Engineer: The target is a type II toxin-antitoxin system RelE/ParE family toxin from an unclassified Brevundimonas: MEIASIRHKALRQFAETGRSKGLPAALVGRLTNILAYIDAIATEDELLFPPNFGAHRLTGDRAGVWSLVLTRNWRLTFRVTPDLEIEDMDLEDYH

The starting nanobody, numbered sequentially, is: QVQLQESGGGLVQPGGSLRLSCAASGTIASMKLVGWYRQAPGKERELVASILSNDYIFYAESVEGRFTISRDNVKNTLYLQMNSLKPEDTAMYYCRDHKSGSWGQGTQVTVSS

Computed backbone of the complex, before any changes:
Amino acid sequence: MEIASIRHKALRQFAETGRSKGLPAALVGRLTNILAYIDAIATEDELLFPPNFGAHRLTGDRAGVWSLVLTRNWRLTFRVTPDLEIEDMDLEDYH
Amino acid sequence: QVQLQESGGGLVQPGGSLRLSCAASGTIASMKLVGWYRQAPGKERELVASILSNDYIFYAESVEGRFTISRDNVKNTLYLQMNSLKPEDTAMYYCRDHKSGSWGQGTQVTVSS
């Protein structure tokens, strides 16, 4: 699936260039694998395949937003459009 | 067109082992995500295992610890080592590049006493 937009500035730089400046060092390896997987898959349901992603849709005011577990305190969030593009990708700190 | 040729299926007893092979007409090392799927009679195809171009591996929960996916870039071949086989592993097995959408012919695995 194509990543159409990324809200988080340092994550956008990482996805576009591979440079990890401004990202927590503990997230870089996991982000590398998750972003590579997202790029390679063709369907939304494939987000659920890796059990260690903890992938789920949020509810309430954030209904339709996907959340993936990076660490205990960090999440990768995004929307999937009807055209199977990733939008509004962000890093969220749950401290 | 990418052509995929599966082999190594057969009839095996519960607890037995098989090794599946997938020969690709394209360079397998350049495929971003390549993997094994299976389809049992009357069921939808399901993903079994896949491997990224950086060698990171994903397994379905039902096969983790029993199956091992690997890639040989010299032989241009994807493998699935299947150990501790169970009757519920009975299916037609396919290899596929996720981006190309190409399917092989499949190889039948039957686990029966």

Analyst: The structures and binding effects here, however plausible, are computed rather than measured.

Engineer: The binder's Tyr56, in CDR2, rests against target Asn33 and hydrogen-bonds to target Asn52. Does Y56Q make it stickier?

Analyst: No, it is predicted to be less sticky, with no reliable pose. Glutamine can hydrogen-bond, but probably cannot replace the ring's broad surface.

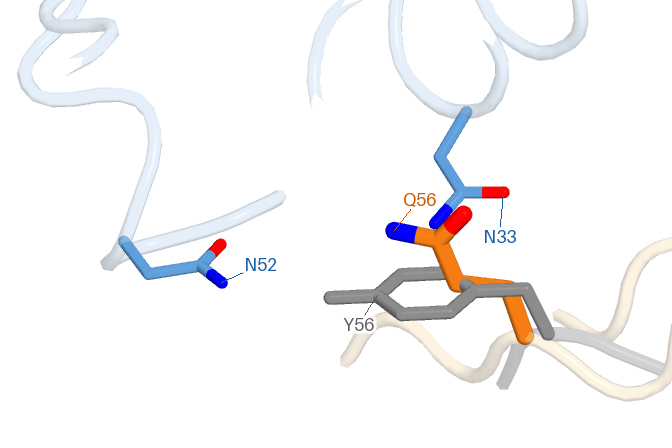
Y56Q beside target Asn33 and Asn52, with the old side chain gray, the new one orange and target residues blue. Here and below, any dashes link polar atoms that lie close in one sampled model; the text goes by what most predictions agree on, which may be fewer bonds.

Engineer: Leu33 in CDR1 contacts target Tyr37 and Ala40. In CDR2, Leu52 meets target Ala36, and Phe58 meets target Tyr37, Pro50 and Phe53. Are L33D, L52M and F58L favourable together?

Analyst: No, the prediction is unfavourable, and the pose is uncertain. Aspartate against a nonpolar patch is a plausible cause, but no mutation is isolated.

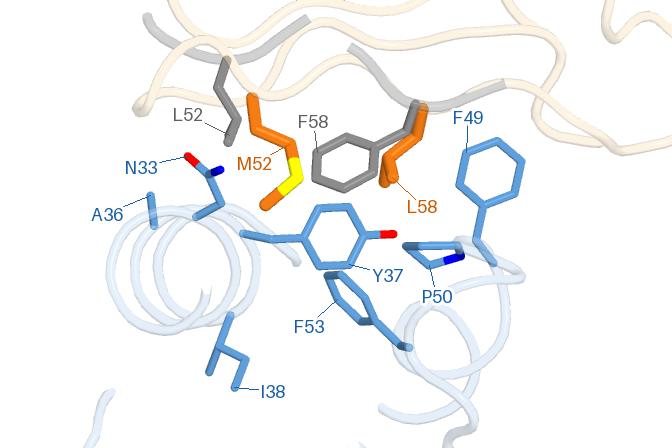
F58L and L52M, overlaid on the earlier pose, near target Ala36, Tyr37, Pro50 and Phe53.

Engineer: Next to that same Phe58, Tyr59 grazes target Phe49 and Pro51. Is F58I with Y59L an improvement?

Analyst: Yes, a predicted improvement, and it becomes the parent sequence. Ile58 keeps target Tyr37 and Pro50 but loses Phe53, while Leu59 only brushes Pro51. Binder Leu52, Tyr56 and Glu61 gain contact with target Tyr37, Phe53 and Pro51, respectively. Smaller side chains may let their neighbours settle closer, though the pair shares the credit.

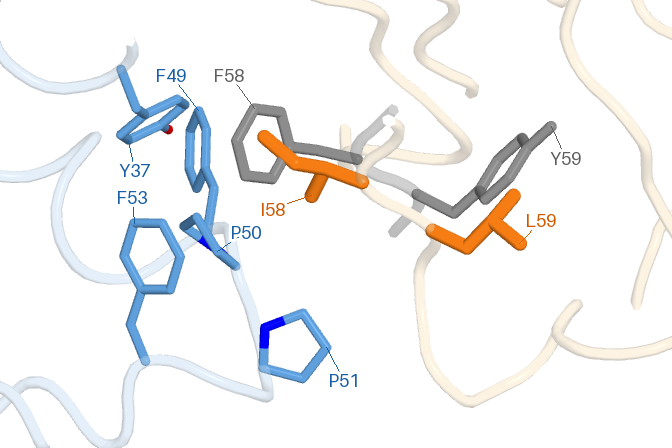
F58I and Y59L near target Tyr37, Phe49, Pro50, Pro51 and Phe53.

Engineer: Ile58 now lies against target Tyr37 and Pro50. Does I58N make the binder stick better?

Analyst: No, modelled binding worsens and no dependable pose emerges. Asparagine is similar in size but polar, so those rings probably need a hydrophobic partner.

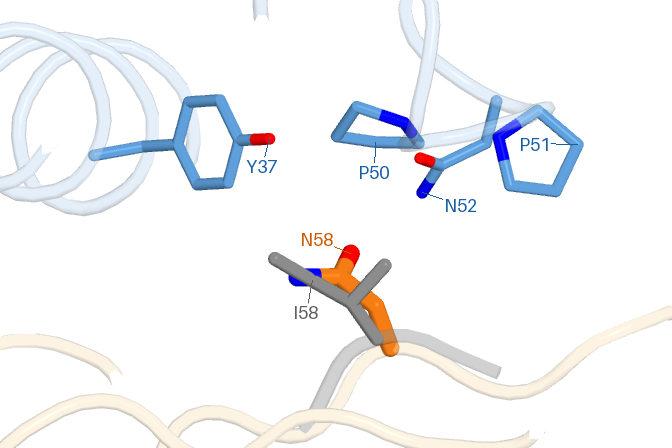
I58N near target Tyr37 and Pro50.

Engineer: His98 in CDR3 hydrogen-bonds to target Glu46. Is H98S bad news?

Analyst: No, good news: predicted binding rises, and the parent sequence takes Ser98. It only skims target Ala40, Ala42 and Glu46, and binder Tyr56 loses target Phe53. The contacts don't explain the gain, though a smaller residue may fit more easily.

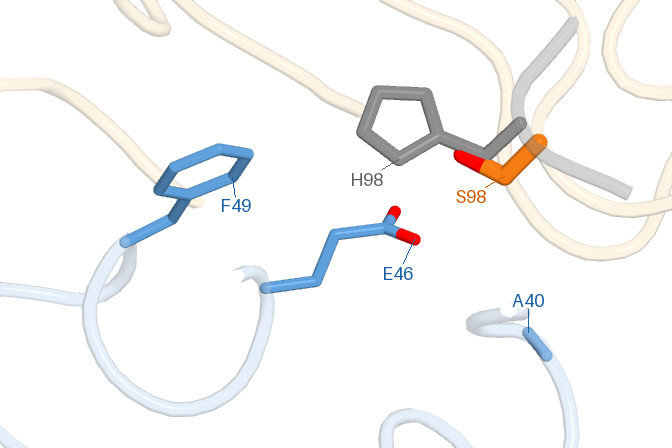
H98S near target Ala40, Glu46 and Phe49.

Engineer: From that lightly touching serine, does S98D give a stronger or weaker binder?

Analyst: Neither, it is predicted to be about on par, so Ser98 stays. Asp98 puts negative charge near target Glu46. Binder Arg96 loses its salt bridge to Glu46, and Leu33 loses target Ala40, while Tyr56 regains target Phe53, perhaps compensating.

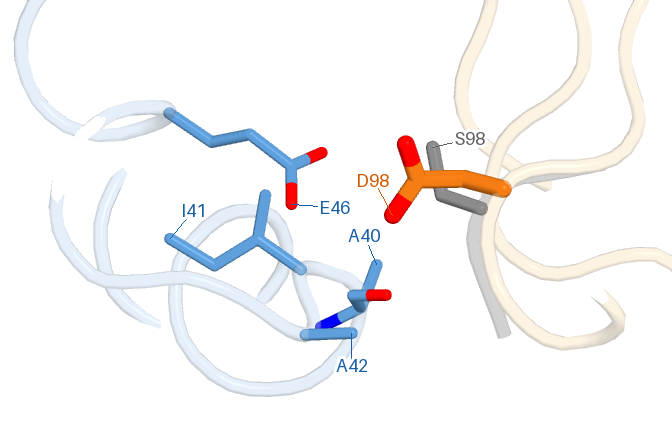
S98D near target Ala40, Ala42 and Glu46.

Engineer: Gly101 in CDR3 has no lasting contact with the target. Does G101D make the binder stickier?

Analyst: Yes, stickier in the predictions, and it joins the parent sequence. Asp101 makes no consistent contact either, but binder Lys99 now hydrogen-bonds to the backbone of target Asp39, nestles against target Ala40 and forms a backbone-to-backbone hydrogen bond with it. Replacing flexible glycine may steady the loop.

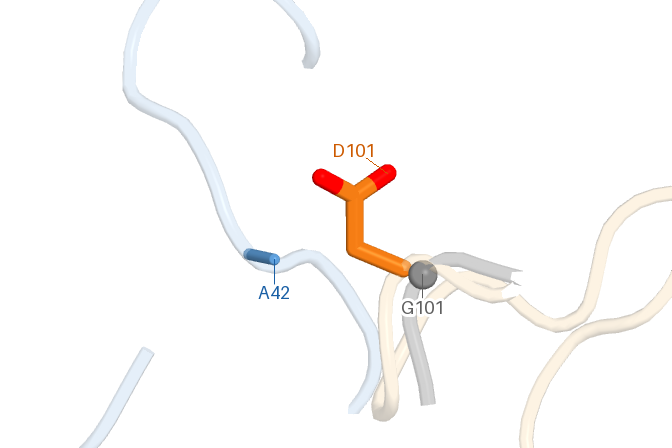
G101D with target Ala42.

Engineer: Asn54 in CDR2 hydrogen-bonds to target Asn33, and Ser98 skims target Ala40, Ala42 and Glu46. Is N54G with S98A favourable?

Analyst: No, it is computed to be unfavourable. Gly54 drops the hydrogen bond, and Ala98 just brushes target Ala40 and Glu46. Binder Leu52 gains target Asn33, but Lys99 loses its packing and backbone bond with Ala40. Either loop's losses could be responsible.

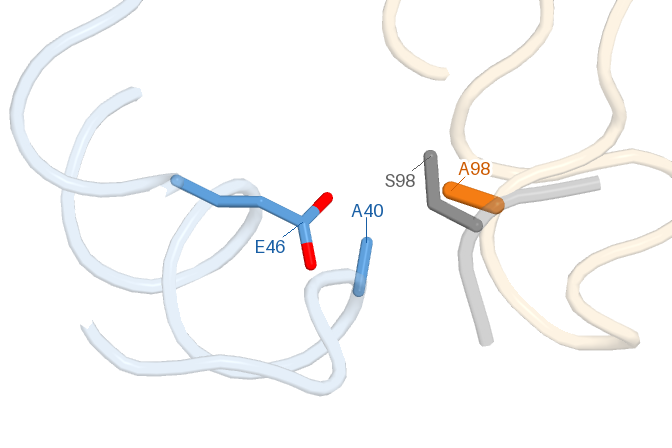
S98A near target Ala40 and Glu46.

Engineer: Ile58 contacts target Tyr37 and Pro50, Leu59 brushes target Pro51, and Ser98 skirts target Glu46. Does restoring the originals with I58F, L59Y and S98H improve on the parent sequence?

Analyst: No, it is a large predicted step backward. Phe58 regains target Phe53, His98 bonds to Glu46 again, and Tyr59 still grazes Pro51. The contacts don't explain the drop, but it agrees with the earlier gains from replacing these residues.

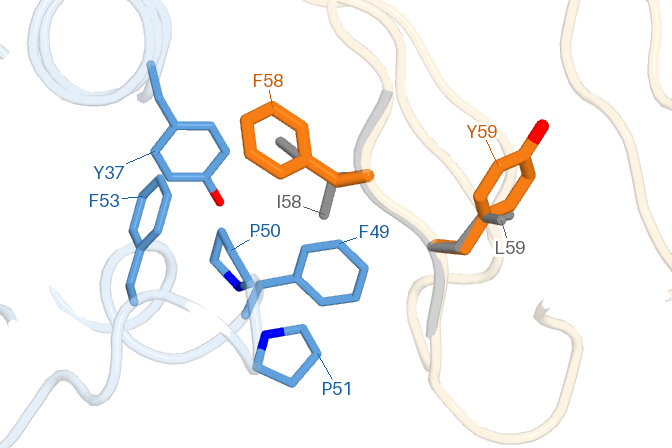
I58F and L59Y near target Tyr37, Pro50, Pro51 and Phe53.

Engineer: Leu33 covers target Tyr37 and Ala40, while Leu59 and Ser98 touch the target lightly. Do L33V, L59G and S98G make the binder stick better?

Analyst: No, predicted binding gets far worse. Val33 reaches Ala40 but not Tyr37, and the glycines hardly touch the target. Hydrogen bonds vanish from binder Asn54 to target Asn33, Tyr56 to target Asn52, and Lys99 to target Ala40. Less bulk and more flexibility may loosen the whole interface.

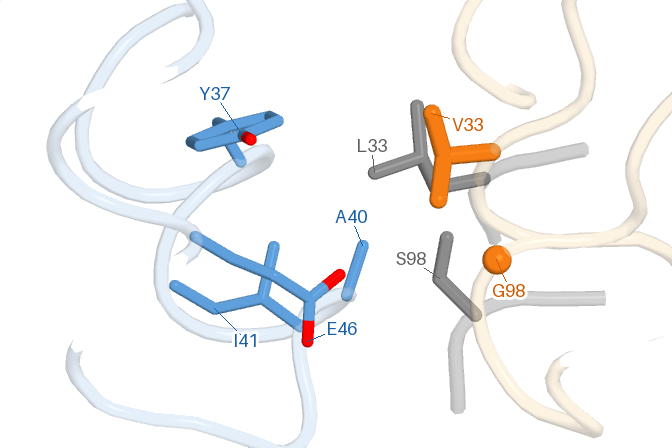
L33V and S98G near target Tyr37, Ala40 and Glu46.

Engineer: Lys32 in CDR1 forms a salt bridge with target Asp39 and leans on Ala40. Tyr56 still engages target Asn33 and Asn52. Is K32N with Y56Q bad news?

Analyst: Yes, modelled binding suffers badly, with no trustworthy pose. Y56Q was already unfavourable alone, and removing the charge that pairs with Asp39 probably adds to the damage.

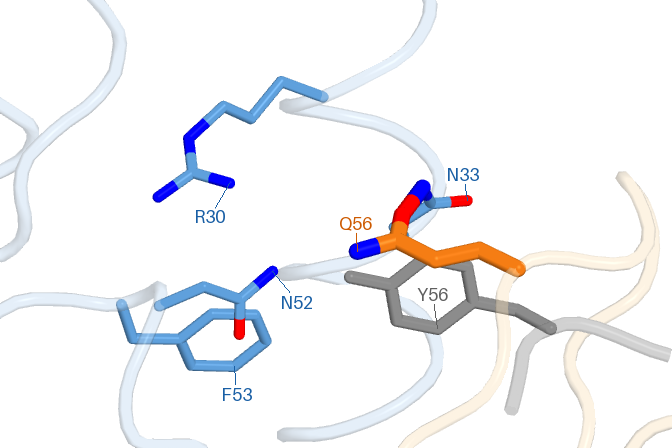
Y56Q near target Asn33, Asn52 and Phe53.

Engineer: Leu33 and Ile58 both contact target Tyr37, while Asp101 stays clear. Do L33M, I58K and D101I give a stronger or weaker binder?

Analyst: Much weaker, by prediction, and its placement is unresolved. Lysine brings charge to a hydrophobic spot, and losing Asp101 may unsettle CDR3, but their effects can't be separated from that of Met33.

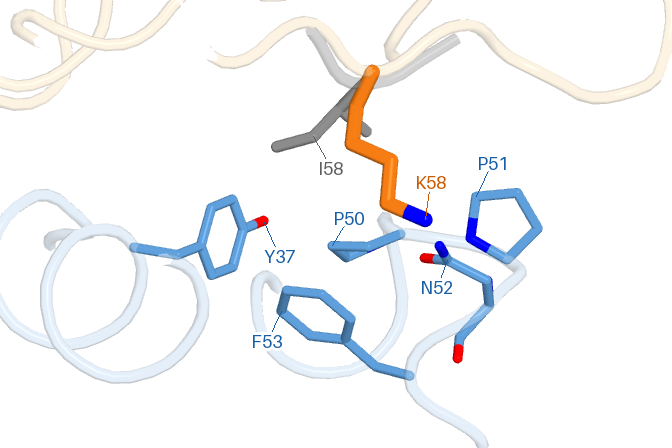
I58K, overlaid on the earlier pose, near target Tyr37, Pro50 and Phe53.

Engineer: Back to Tyr56, against target Asn33 and bonded to target Asn52. Does Y56H make the binder stickier?

Analyst: No, it is expected to be less sticky. His56 touches and hydrogen-bonds to Asn33, but loses Asn52. Considering glutamine too, this site seems to favour tyrosine's combination of a ring and a far-reaching hydroxyl.

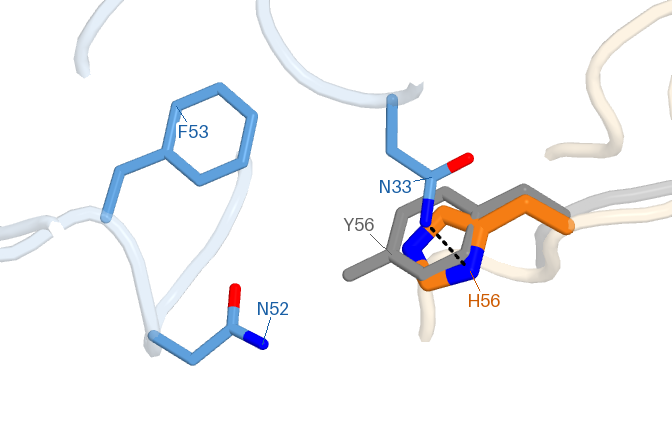
Y56H near target Asn33, Asn52 and Phe53.

Engineer: Lys32 pairs with target Asp39, Leu52 contacts target Ala36 and Tyr37, and Ser98 skims target Glu46. Are K32Y, L52V and S98K favourable?

Analyst: No, strongly unfavourable in the predictions, without a credible pose. Tyrosine cannot form the salt bridge, valine has less reach, and lysine may crowd position 98. Any of these could contribute.

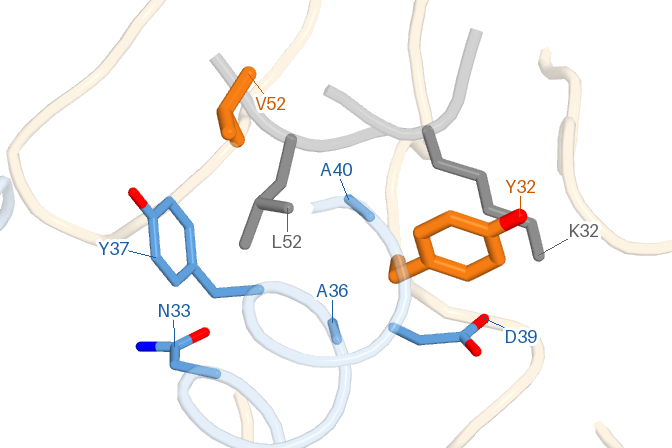
L52V and K32Y near target Ala36, Tyr37, Asp39 and Ala40.

Engineer: Met31 in CDR1 and Ser53 in CDR2 have no persistent target contacts. Lys99 bonds to the backbone of target Asp39 and Ala40 and rests against Ala40. Are M31F, S53K and K99H an improvement?

Analyst: Yes, a predicted improvement, and all three enter the parent sequence. Phe31 and Lys53 also make no regular contact, while His99 keeps the hydrogen bonds but loses the packing. The contacts don't reveal which mutation helps, or why.

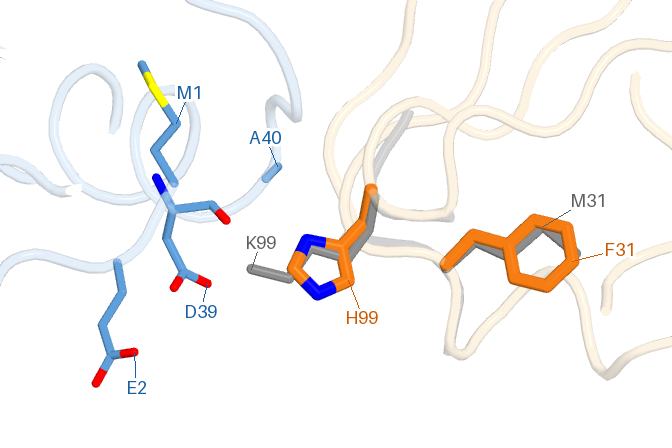
K99H and M31F with target Met1, Glu2, Asp39 and Ala40.

Engineer: Leu33 still covers target Tyr37 and Ala40, and Ser98 sits by target Glu46. Do L33R and S98E make the binder stick better?

Analyst: No, computed binding is far worse, and the pose is unreliable. Arginine puts charge on a nonpolar patch, and glutamate could repel Glu46. Aspartate was tolerated at 98, so I suspect Arg33 or glutamate's extra length.

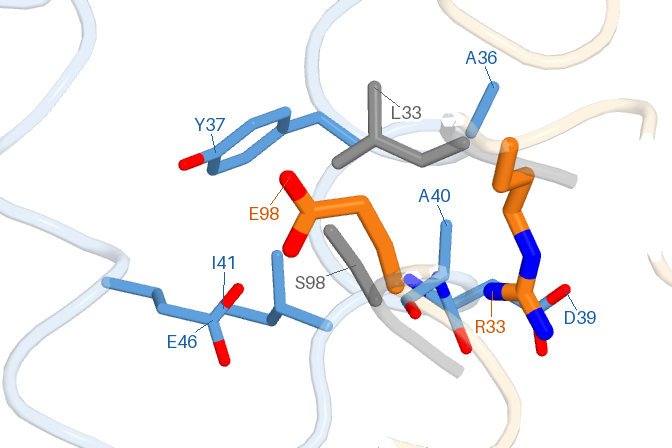
L33R and S98E, overlaid on the earlier pose, near target Tyr37, Ala40 and Glu46.

Engineer: Beside the lightly touching Ser98, His99 bonds to the backbone of target Asp39 and Ala40. Is S98F with H99G bad news?

Analyst: Yes, predicted binding falls sharply, with no convincing pose. Phenylalanine may be too bulky, and glycine may loosen the backbone that bonds to the target.

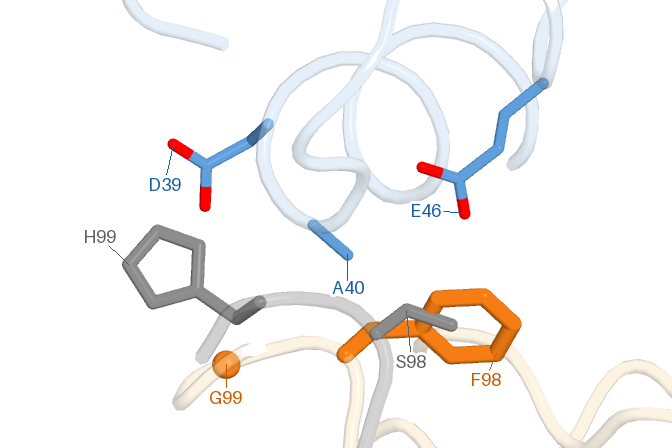
S98F and H99G, overlaid on the earlier pose, near target Asp39, Ala40 and Glu46.

Engineer: Which design is best overall?

Analyst: The one carrying M31F, S53K, F58I, Y59L, H98S, K99H and G101D. It is predicted to bind far better than the start, with a confidently modelled interface: QVQLQESGGGLVQPGGSLRLSCAASGTIASFKLVGWYRQAPGKERELVASILKNDYIILAESVEGRFTISRDNVKNTLYLQMNSLKPEDTAMYYCRDSHSDSWGQGTQVTVSS

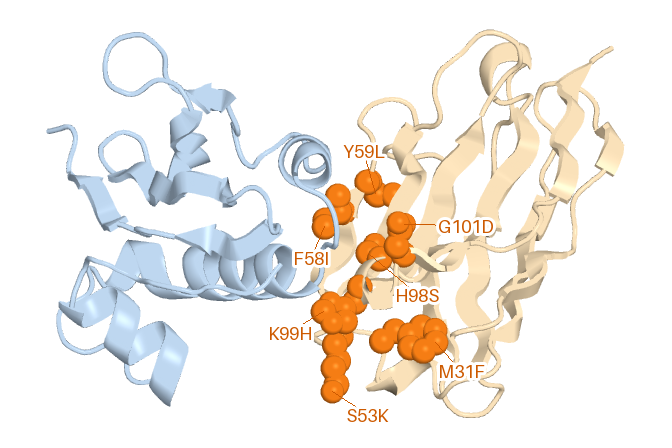
The final complex, with the target pale blue, the binder pale orange and side chains that differ from the start as orange spheres.

Engineer: What does this target want from a binder?

Analyst: The predictions favour a hydrophobic core, with binder Leu33, Leu52 and Ile58 around target Tyr37 and reaching Ala40, Ala36 and Pro50. In the framework, the binder's own Tyr37 and Leu47 meet target Phe49, and Glu61 meets target Pro51.

Around that core, they favour positive Lys32 and Arg96 opposite target Asp39 and Glu46, Asn54 bonding to target Asn33, and tyrosine at 56 to span target Asn33 and Asn52. In CDR3, they favour a small serine at 98, backbone bonding from 99 to target Asp39 and Ala40, and aspartate at 101, which probably acts indirectly.

They argue against polar residues at 58 and against replacing Tyr56 with glutamine or histidine. Less certainly, since these mutations come in groups, they disfavour charge at 33, losing Lys32, very bulky residues at 98 and new glycines in the binding loops.